# Substitutions at the interface between a nanobody and a heavy-metal-associated domain

## The target

The target was a heavy-metal-associated domain-containing protein from Arenibacter, and the sequence used may represent one domain of it. Domains of this family are small folds best known for binding metal ions.

Target sequence: MWAVAKIQHLKTDADRLKIIRNLNRILDIRVVDVDVLEGKLFFRYKNSFAFEQAKRELYRIGYPMITYTRSGEPNESTDQSYWT

The structures and the outcomes reported here were all computed; no affinity was measured, and whether any of these designs binds in reality is unknown.

## The site and the starting design

The binder was a nanobody, a single antibody domain of 115 residues. Both chains are numbered sequentially from their first residue, so the nanobody numbers do not follow an antibody scheme.

Starting nanobody sequence: QVQLQESGGGLVQAGGSLRLSCAVSGIIFSDAIMYWYRQAPGKQRELVAIILRRGITLYADSAKGRFTISRDNTKNTVYLQMDNLKPEDTAVYYCNAQSPLGSYWGQGTQVTVSS

The modelled site combined strand residues of the target, among them Trp2, Val4, Asp33, Asp35, Lys40 and Phe42, with loop residues such as Leu37, Glu38, Pro74 and Asn75. It therefore offered a greasy patch around Trp2 and Phe42, bordered by acidic side chains and by the basic Lys40.

In the starting model, the binder's Ile50, Leu52 and Leu58 (CDR2) covered the greasy patch, with Ile33 (CDR1) beside them. Arg53 formed a salt bridge with target Asp35, and Tyr35 hydrogen-bonded to target Lys40. In CDR3, Gln98, Ser99 and Pro100 lay along target Leu37 and Glu38. Framework residues Glu46, Leu47 and Asp61 reached target residues near Pro74 and Ser71.

### Trial 1: Leu52→Arg

Due to Leu52→Arg, the interaction was predicted to be severely undermined. In the starting design, Leu52 in CDR2 packed against target Asp33 and Phe42. With arginine there, the model no longer settled on a reliable placement of the binder, so no new contacts could be read. A long, charged side chain was probably a poor replacement for a compact greasy one beside Phe42, even with an acidic residue nearby. Leu52 was retained.

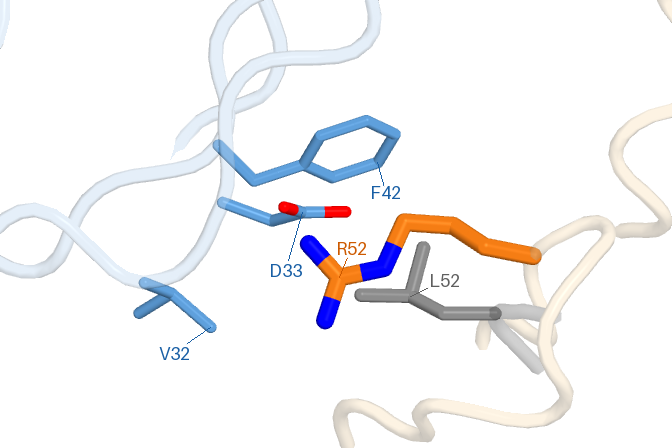
Close-up of Leu52→Arg, with the old side chain in gray, the new one in orange and target residues Val32, Asp33 and Phe42 in blue. In every panel, a dashed line is a polar contact in that particular model; the description keeps to bonds found in a majority of the models.

### Trial 2: Arg53→Asn

The outcome of Arg53→Asn was a large predicted loss of binding to the target. Arg53, also in CDR2, had formed a salt bridge with target Asp35 and packed against target Leu37. The asparagine variant gave no dependable pose. Asparagine is shorter and carries no charge, so it could not have replaced the salt bridge, which likely contributed to the loss. Arg53 stayed in the best design so far.

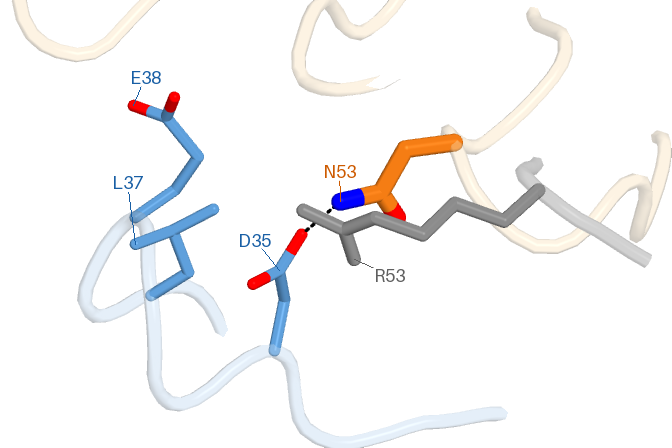
Close-up of Arg53→Asn, with target residues Asp35, Leu37 and Glu38.

### Trial 3: Pro100→Thr

Introduced into the best design so far, Pro100→Thr produced no net change in predicted binding to the target. Pro100 in CDR3 packed against target Leu37, and the threonine that replaced it did the same. The preserved contact is consistent with the unchanged outcome, and suggests that this edge of the interface did not depend on proline itself. The substitution was not carried forward.

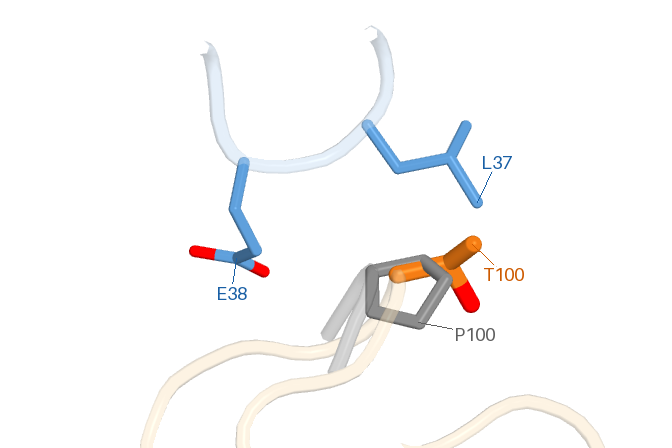
Close-up of Pro100→Thr, with target residues Leu37 and Glu38.

### Trial 4: Ser99→Asp

Due to Ser99→Asp, the interaction was predicted to be severely undermined. Ser99, next to Pro100 in CDR3, had made a hydrogen bond to target Glu38 through its backbone. Once aspartate was present, the modelled complex lost its defined arrangement. Aspartate and glutamate are both negatively charged, so repulsion between them is a plausible cause. Serine was kept.

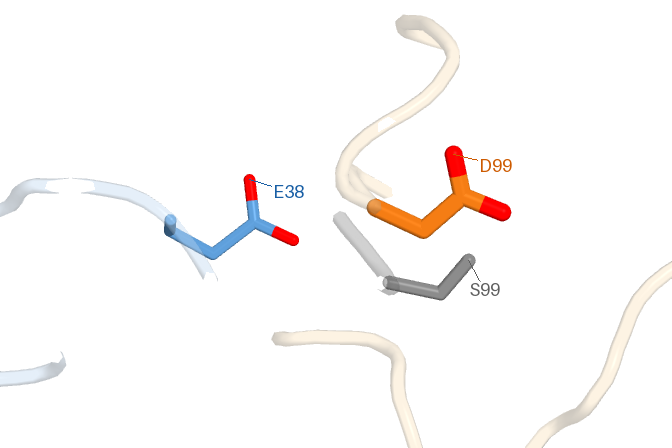
Close-up of Ser99→Asp, with target residue Glu38.

### Trial 5: Pro100→Arg

The outcome of Pro100→Arg was no real change in predicted binding to the target. As with threonine, the new side chain still packed against target Leu37. Arginine is much larger than either proline or threonine and is charged, so the position appeared tolerant of both size and polarity, provided that the contact with Leu37 remained. Pro100 was retained in the best design so far.

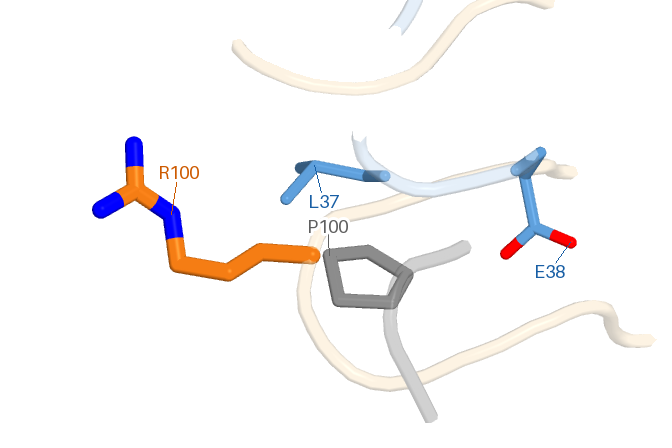
Close-up of Pro100→Arg, with target residues Leu37 and Glu38.

### Trial 6: Ala32→Val with Arg54→Ser

Introduced together into the best design so far, Ala32→Val and Arg54→Ser produced a predicted gain in binding to the target. Position 32 lies in CDR1 and position 54 in CDR2. Neither residue held a steady contact with the target before the change, and neither did afterwards. The contacts therefore do not explain the gain, and since the two substitutions were made together, it cannot be assigned to either one. Both were carried forward.

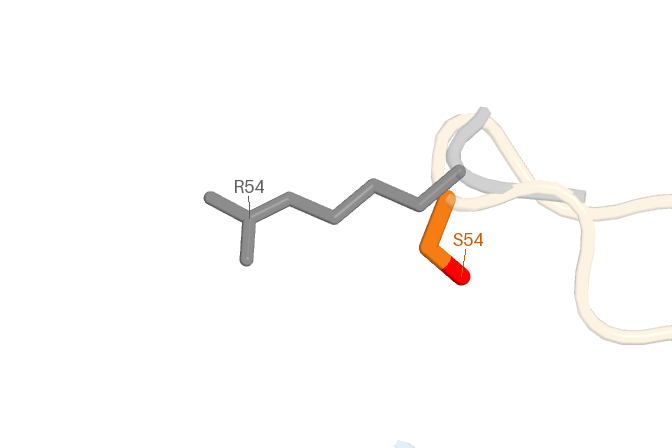
Close-up of Arg54→Ser, where no target residue is close enough to be drawn.

### Trial 7: Ser99→Asp

Due to Ser99→Asp, now made alongside Val32 and Ser54, the interaction was again predicted to be severely undermined. In this background, Ser99 only grazed target Glu38, so little direct contact was at stake. The aspartate variant nevertheless had no trustworthy pose. Placing a second negative charge near Glu38 remains a reasonable explanation, as in the earlier trial of this substitution. Ser99 was kept.

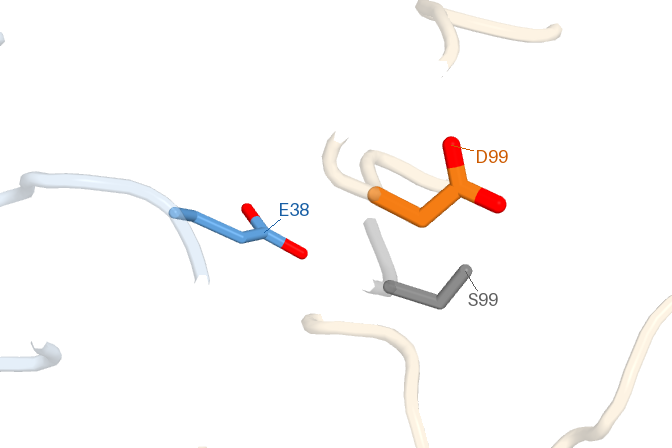
Close-up of Ser99→Asp in the design carrying Val32 and Ser54, with target residue Glu38.

### Trial 8: Asp31→Leu

The outcome of Asp31→Leu was a predicted gain in binding to the target. Position 31 is in CDR1, and neither the aspartate nor the leucine held a steady contact with the target. The one recorded difference lay elsewhere: the binder's Arg53 now packed against target Leu37. That added contact may have helped, but it is thin evidence for the whole effect, whose origin remains unclear. Leu31 joined Val32 and Ser54 in the best design so far.

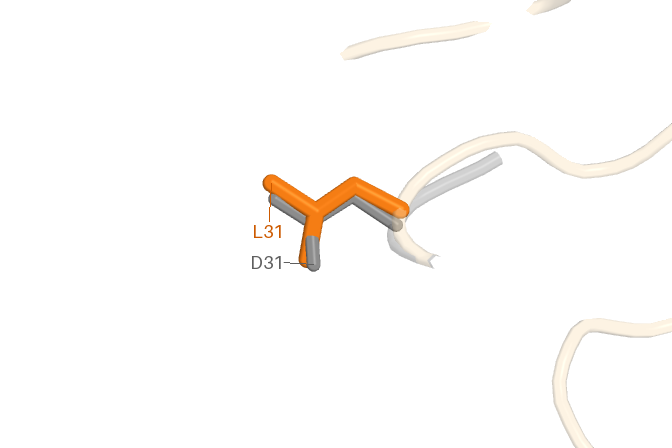
Close-up of Asp31→Leu, where no target residue is close enough to be drawn.

### Trial 9: Leu52→Tyr

Introduced into the best design so far, Leu52→Tyr produced a large loss in predicted binding to the target. Leu52 still packed against target Asp33 and Phe42 before the change, whereas the tyrosine variant yielded no reliable placement. Tyrosine is aromatic, and might have been expected to suit Phe42, but it is also bulkier than leucine and carries a polar hydroxyl. Together with the arginine result, this suggests that the space here favored a smaller, wholly greasy side chain. Leu52 remained.

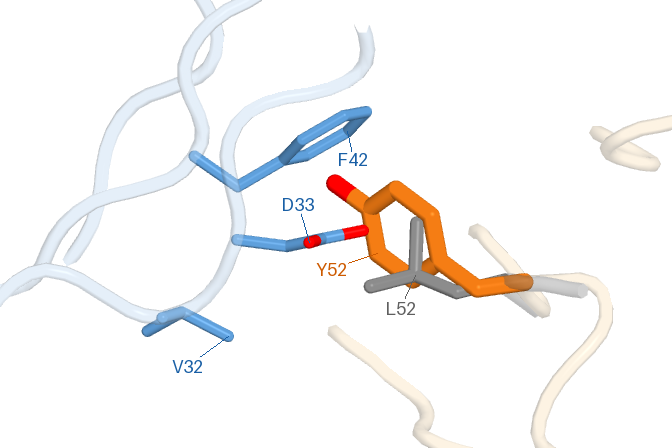
Close-up of Leu52→Tyr, with the variant laid onto the earlier design's pose and target residues Val32, Asp33 and Phe42.

### Trial 10: Ser99→Asp

Due to Ser99→Asp, made this time in the presence of Leu31, the interaction was predicted to be reinforced. Ser99 had made a backbone hydrogen bond to target Glu38; Asp99 instead came only lightly against target Leu37. Elsewhere, the binder's Tyr35 gained both a hydrogen bond to Glu38 and packing against it, while Arg53 lost its packing against Leu37.

The new Tyr35 contacts probably outweighed what was lost. The background differed from that of the previous aspartate trial only by Asp31→Leu, so the predicted effect of Asp99 depended on residue 31, although the contacts do not show how. Asp99 was carried forward.

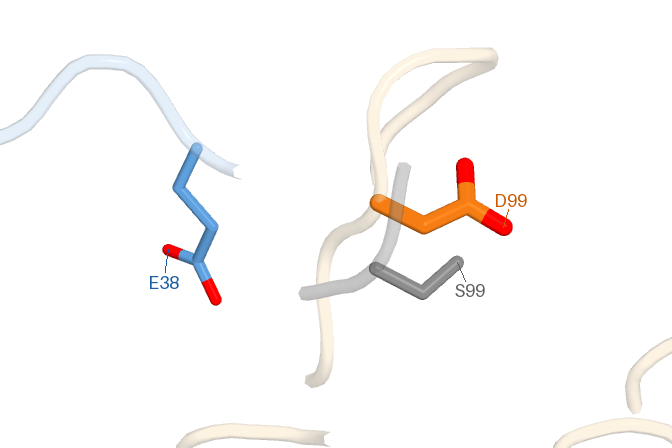
Close-up of Ser99→Asp in the design carrying Leu31, with target residue Glu38.

### Trial 11: Leu58→Ile

The outcome of Leu58→Ile was a large predicted loss of binding to the target. Leu58 in CDR2 packed against target Trp2 and Phe42. Isoleucine kept both contacts and added target Val32, so the local picture alone does not account for the result.

The changes elsewhere were mixed. Arg53 gained a salt bridge with target Glu38 and Gln44 gained packing against target Pro74, but Lys64 came close to target Arg44, a pairing of like charges. Ile33 lost its packing against target Asp35 and Glu38, and Tyr35 lost its hydrogen bond to Glu38. Isoleucine matches leucine in size but not in shape, which may have been enough to shift the binder. Leu58 was retained.

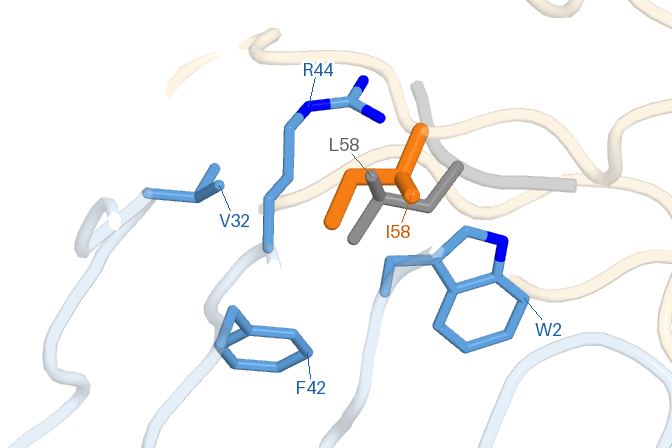
Close-up of Leu58→Ile, with target residues Trp2, Val32, Phe42 and Arg44.

### Trial 12: Ile33→Leu with Tyr35→His

Introduced together into the best design so far, Ile33→Leu and Tyr35→His produced a large loss in predicted binding to the target. Both positions are in CDR1. Ile33 had packed against target Asp35, Glu38 and Phe42, while Tyr35 had hydrogen-bonded to target Glu38 and Lys40 and packed against Glu38. The double variant had no well-defined pose. Histidine is smaller than tyrosine and may not have covered the same contacts, but the trial does not separate the two substitutions. Neither was adopted.

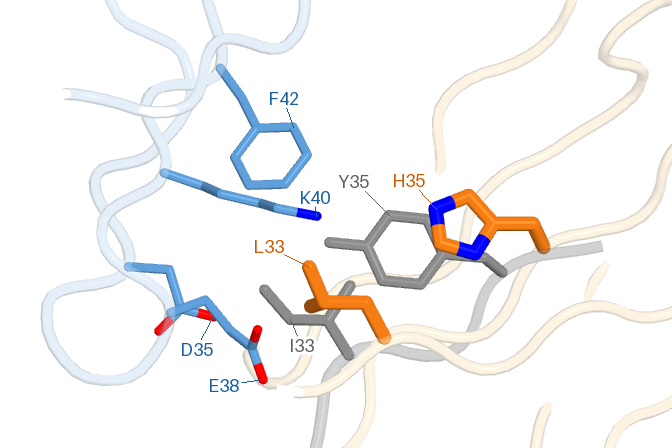
Close-up of Ile33→Leu and Tyr35→His, with target residues Asp35, Glu38, Lys40 and Phe42.

### Trial 13: Leu58→Ala

Due to Leu58→Ala, the interaction was predicted to be severely undermined. The leucine's packing against target Trp2 and Phe42 was the contact at risk, and the alanine variant gave no dependable model. Alanine is greasy but much smaller, so it probably left the two aromatic residues poorly covered. Leu58 stayed in place.

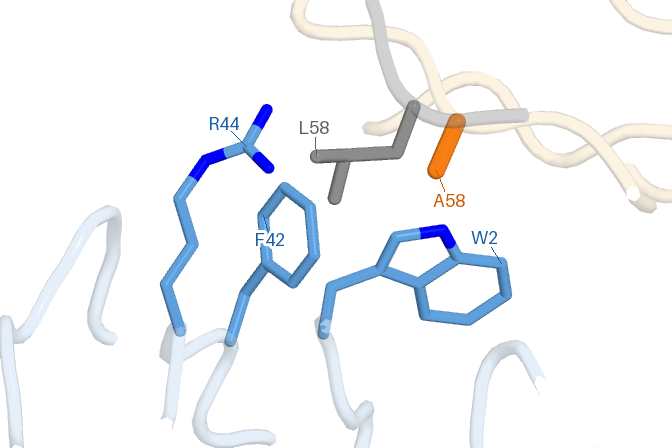
Close-up of Leu58→Ala, with target residues Trp2, Phe42 and Arg44.

### Trial 14: Ile50→Leu

The outcome of Ile50→Leu was a large predicted loss of binding to the target. Ile50 in CDR2 packed against target Trp2, Val4 and Phe42; leucine kept Trp2 and Phe42 but lost Val4. Arg53 gained a salt bridge with target Glu38 and packing against target Leu37, and Gln44 gained packing against target Pro74. Against this, Ile33 lost its packing against target Asp35 and Glu38, and Tyr35 lost its hydrogen bond to Glu38. The change of shape at equal size may have disturbed the fit. Ile50 was kept.

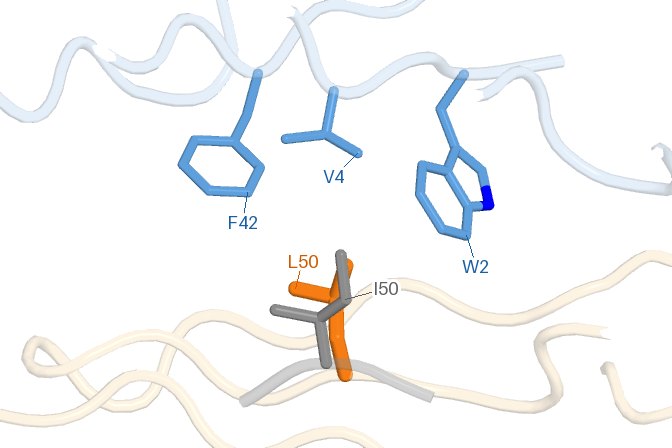
Close-up of Ile50→Leu, with target residues Trp2, Val4 and Phe42.

### Trial 15: Leu52→Met with Leu58→Phe

Introduced together into the best design so far, Leu52→Met and Leu58→Phe produced a large loss in predicted binding to the target. Leu52 had packed against target Phe42, and Leu58 against target Trp2 and Phe42. Both replacements were greasy, yet no reliable pose emerged. Phenylalanine is bulkier than leucine and may have crowded the patch, but the trial cannot say which substitution did the harm. Both leucines remained.

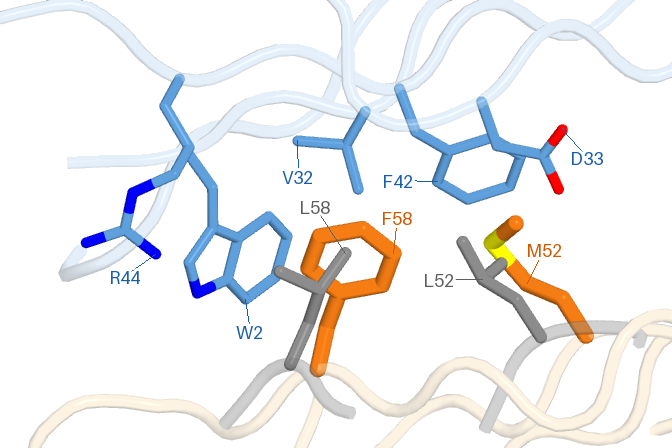
Close-up of Leu52→Met and Leu58→Phe, with target residues Trp2, Val32, Asp33, Phe42 and Arg44.

### Trial 16: Tyr35→Leu with Tyr59→Lys

Due to Tyr35→Leu and Tyr59→Lys together, the interaction was predicted to be severely undermined. Tyr35 had hydrogen-bonded to target Glu38 and Lys40 and packed against Glu38. Tyr59, in CDR2, had hydrogen-bonded to target Trp2 through its backbone. The double variant lacked a trustworthy pose. A leucine side chain cannot form hydrogen bonds, which may have contributed, but the share of each substitution is unknown. Neither was carried forward.

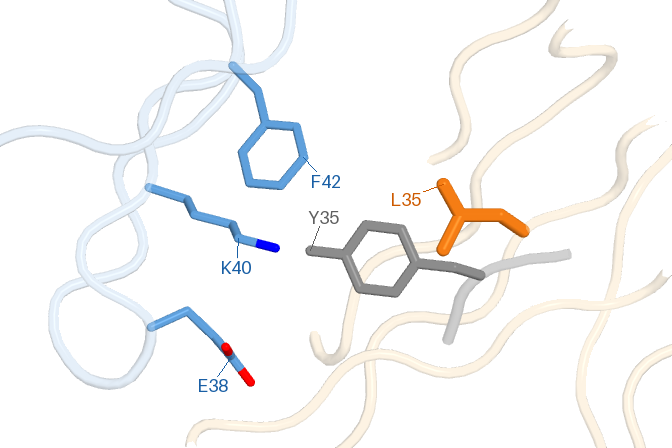
Close-up of Tyr35→Leu, with target residues Glu38, Lys40 and Phe42.

## The final design

The overall best was the design reached in Trial 10, carrying Asp31→Leu, Ala32→Val, Arg54→Ser and Ser99→Asp. It was predicted to bind far better than the starting design, and its modelled interface was well defined.

Final nanobody sequence: QVQLQESGGGLVQAGGSLRLSCAVSGIIFSLVIMYWYRQAPGKQRELVAIILRSGITLYADSAKGRFTISRDNTKNTVYLQMDNLKPEDTAVYYCNAQDPLGSYWGQGTQVTVSS

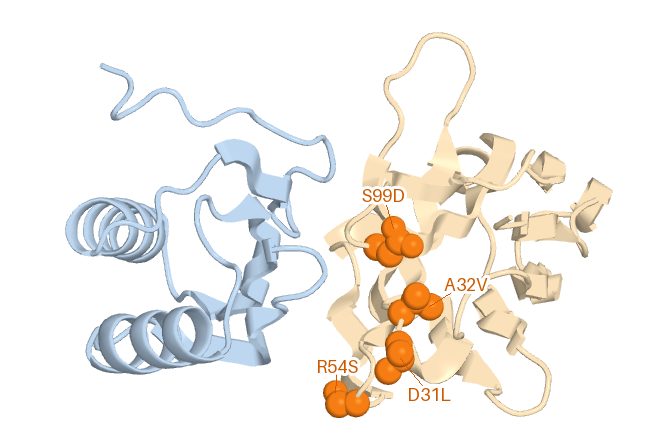
The whole final complex, with the target in pale blue, the binder in pale orange and the side chains that differ from the start as orange spheres.

## What this target wants from a binder

The predictions favor a compact greasy surface against target Trp2 and Phe42, supplied by Ile50, Leu52 and Leu58. Every replacement tried at these positions was predicted to be much worse, including close relatives, so both size and shape appear to matter. The evidence is least direct for methionine at 52 and phenylalanine at 58, which were tested only together.

Beside this patch, the predictions favor a positive charge at position 53 to pair with target Asp35; neutral asparagine was a poor substitute. They also favor keeping Tyr35, which bridged target Glu38 and Lys40, and Ile33, though replacements at both were tried only in pairs.

Position 100 appeared permissive, since proline, threonine and arginine all packed against target Leu37. At position 99, an acid near target Glu38 is best avoided unless the surroundings suit it: aspartate was predicted to be harmful with Asp31 present and helpful once Leu31 was in place. Leucine at 31 was itself favored, as was the pair of valine at 32 and serine at 54, yet none of these touched the target steadily. Residues outside the contact surface therefore deserve testing too, and a substitution that fails in one background may merit another trial after its neighbors change.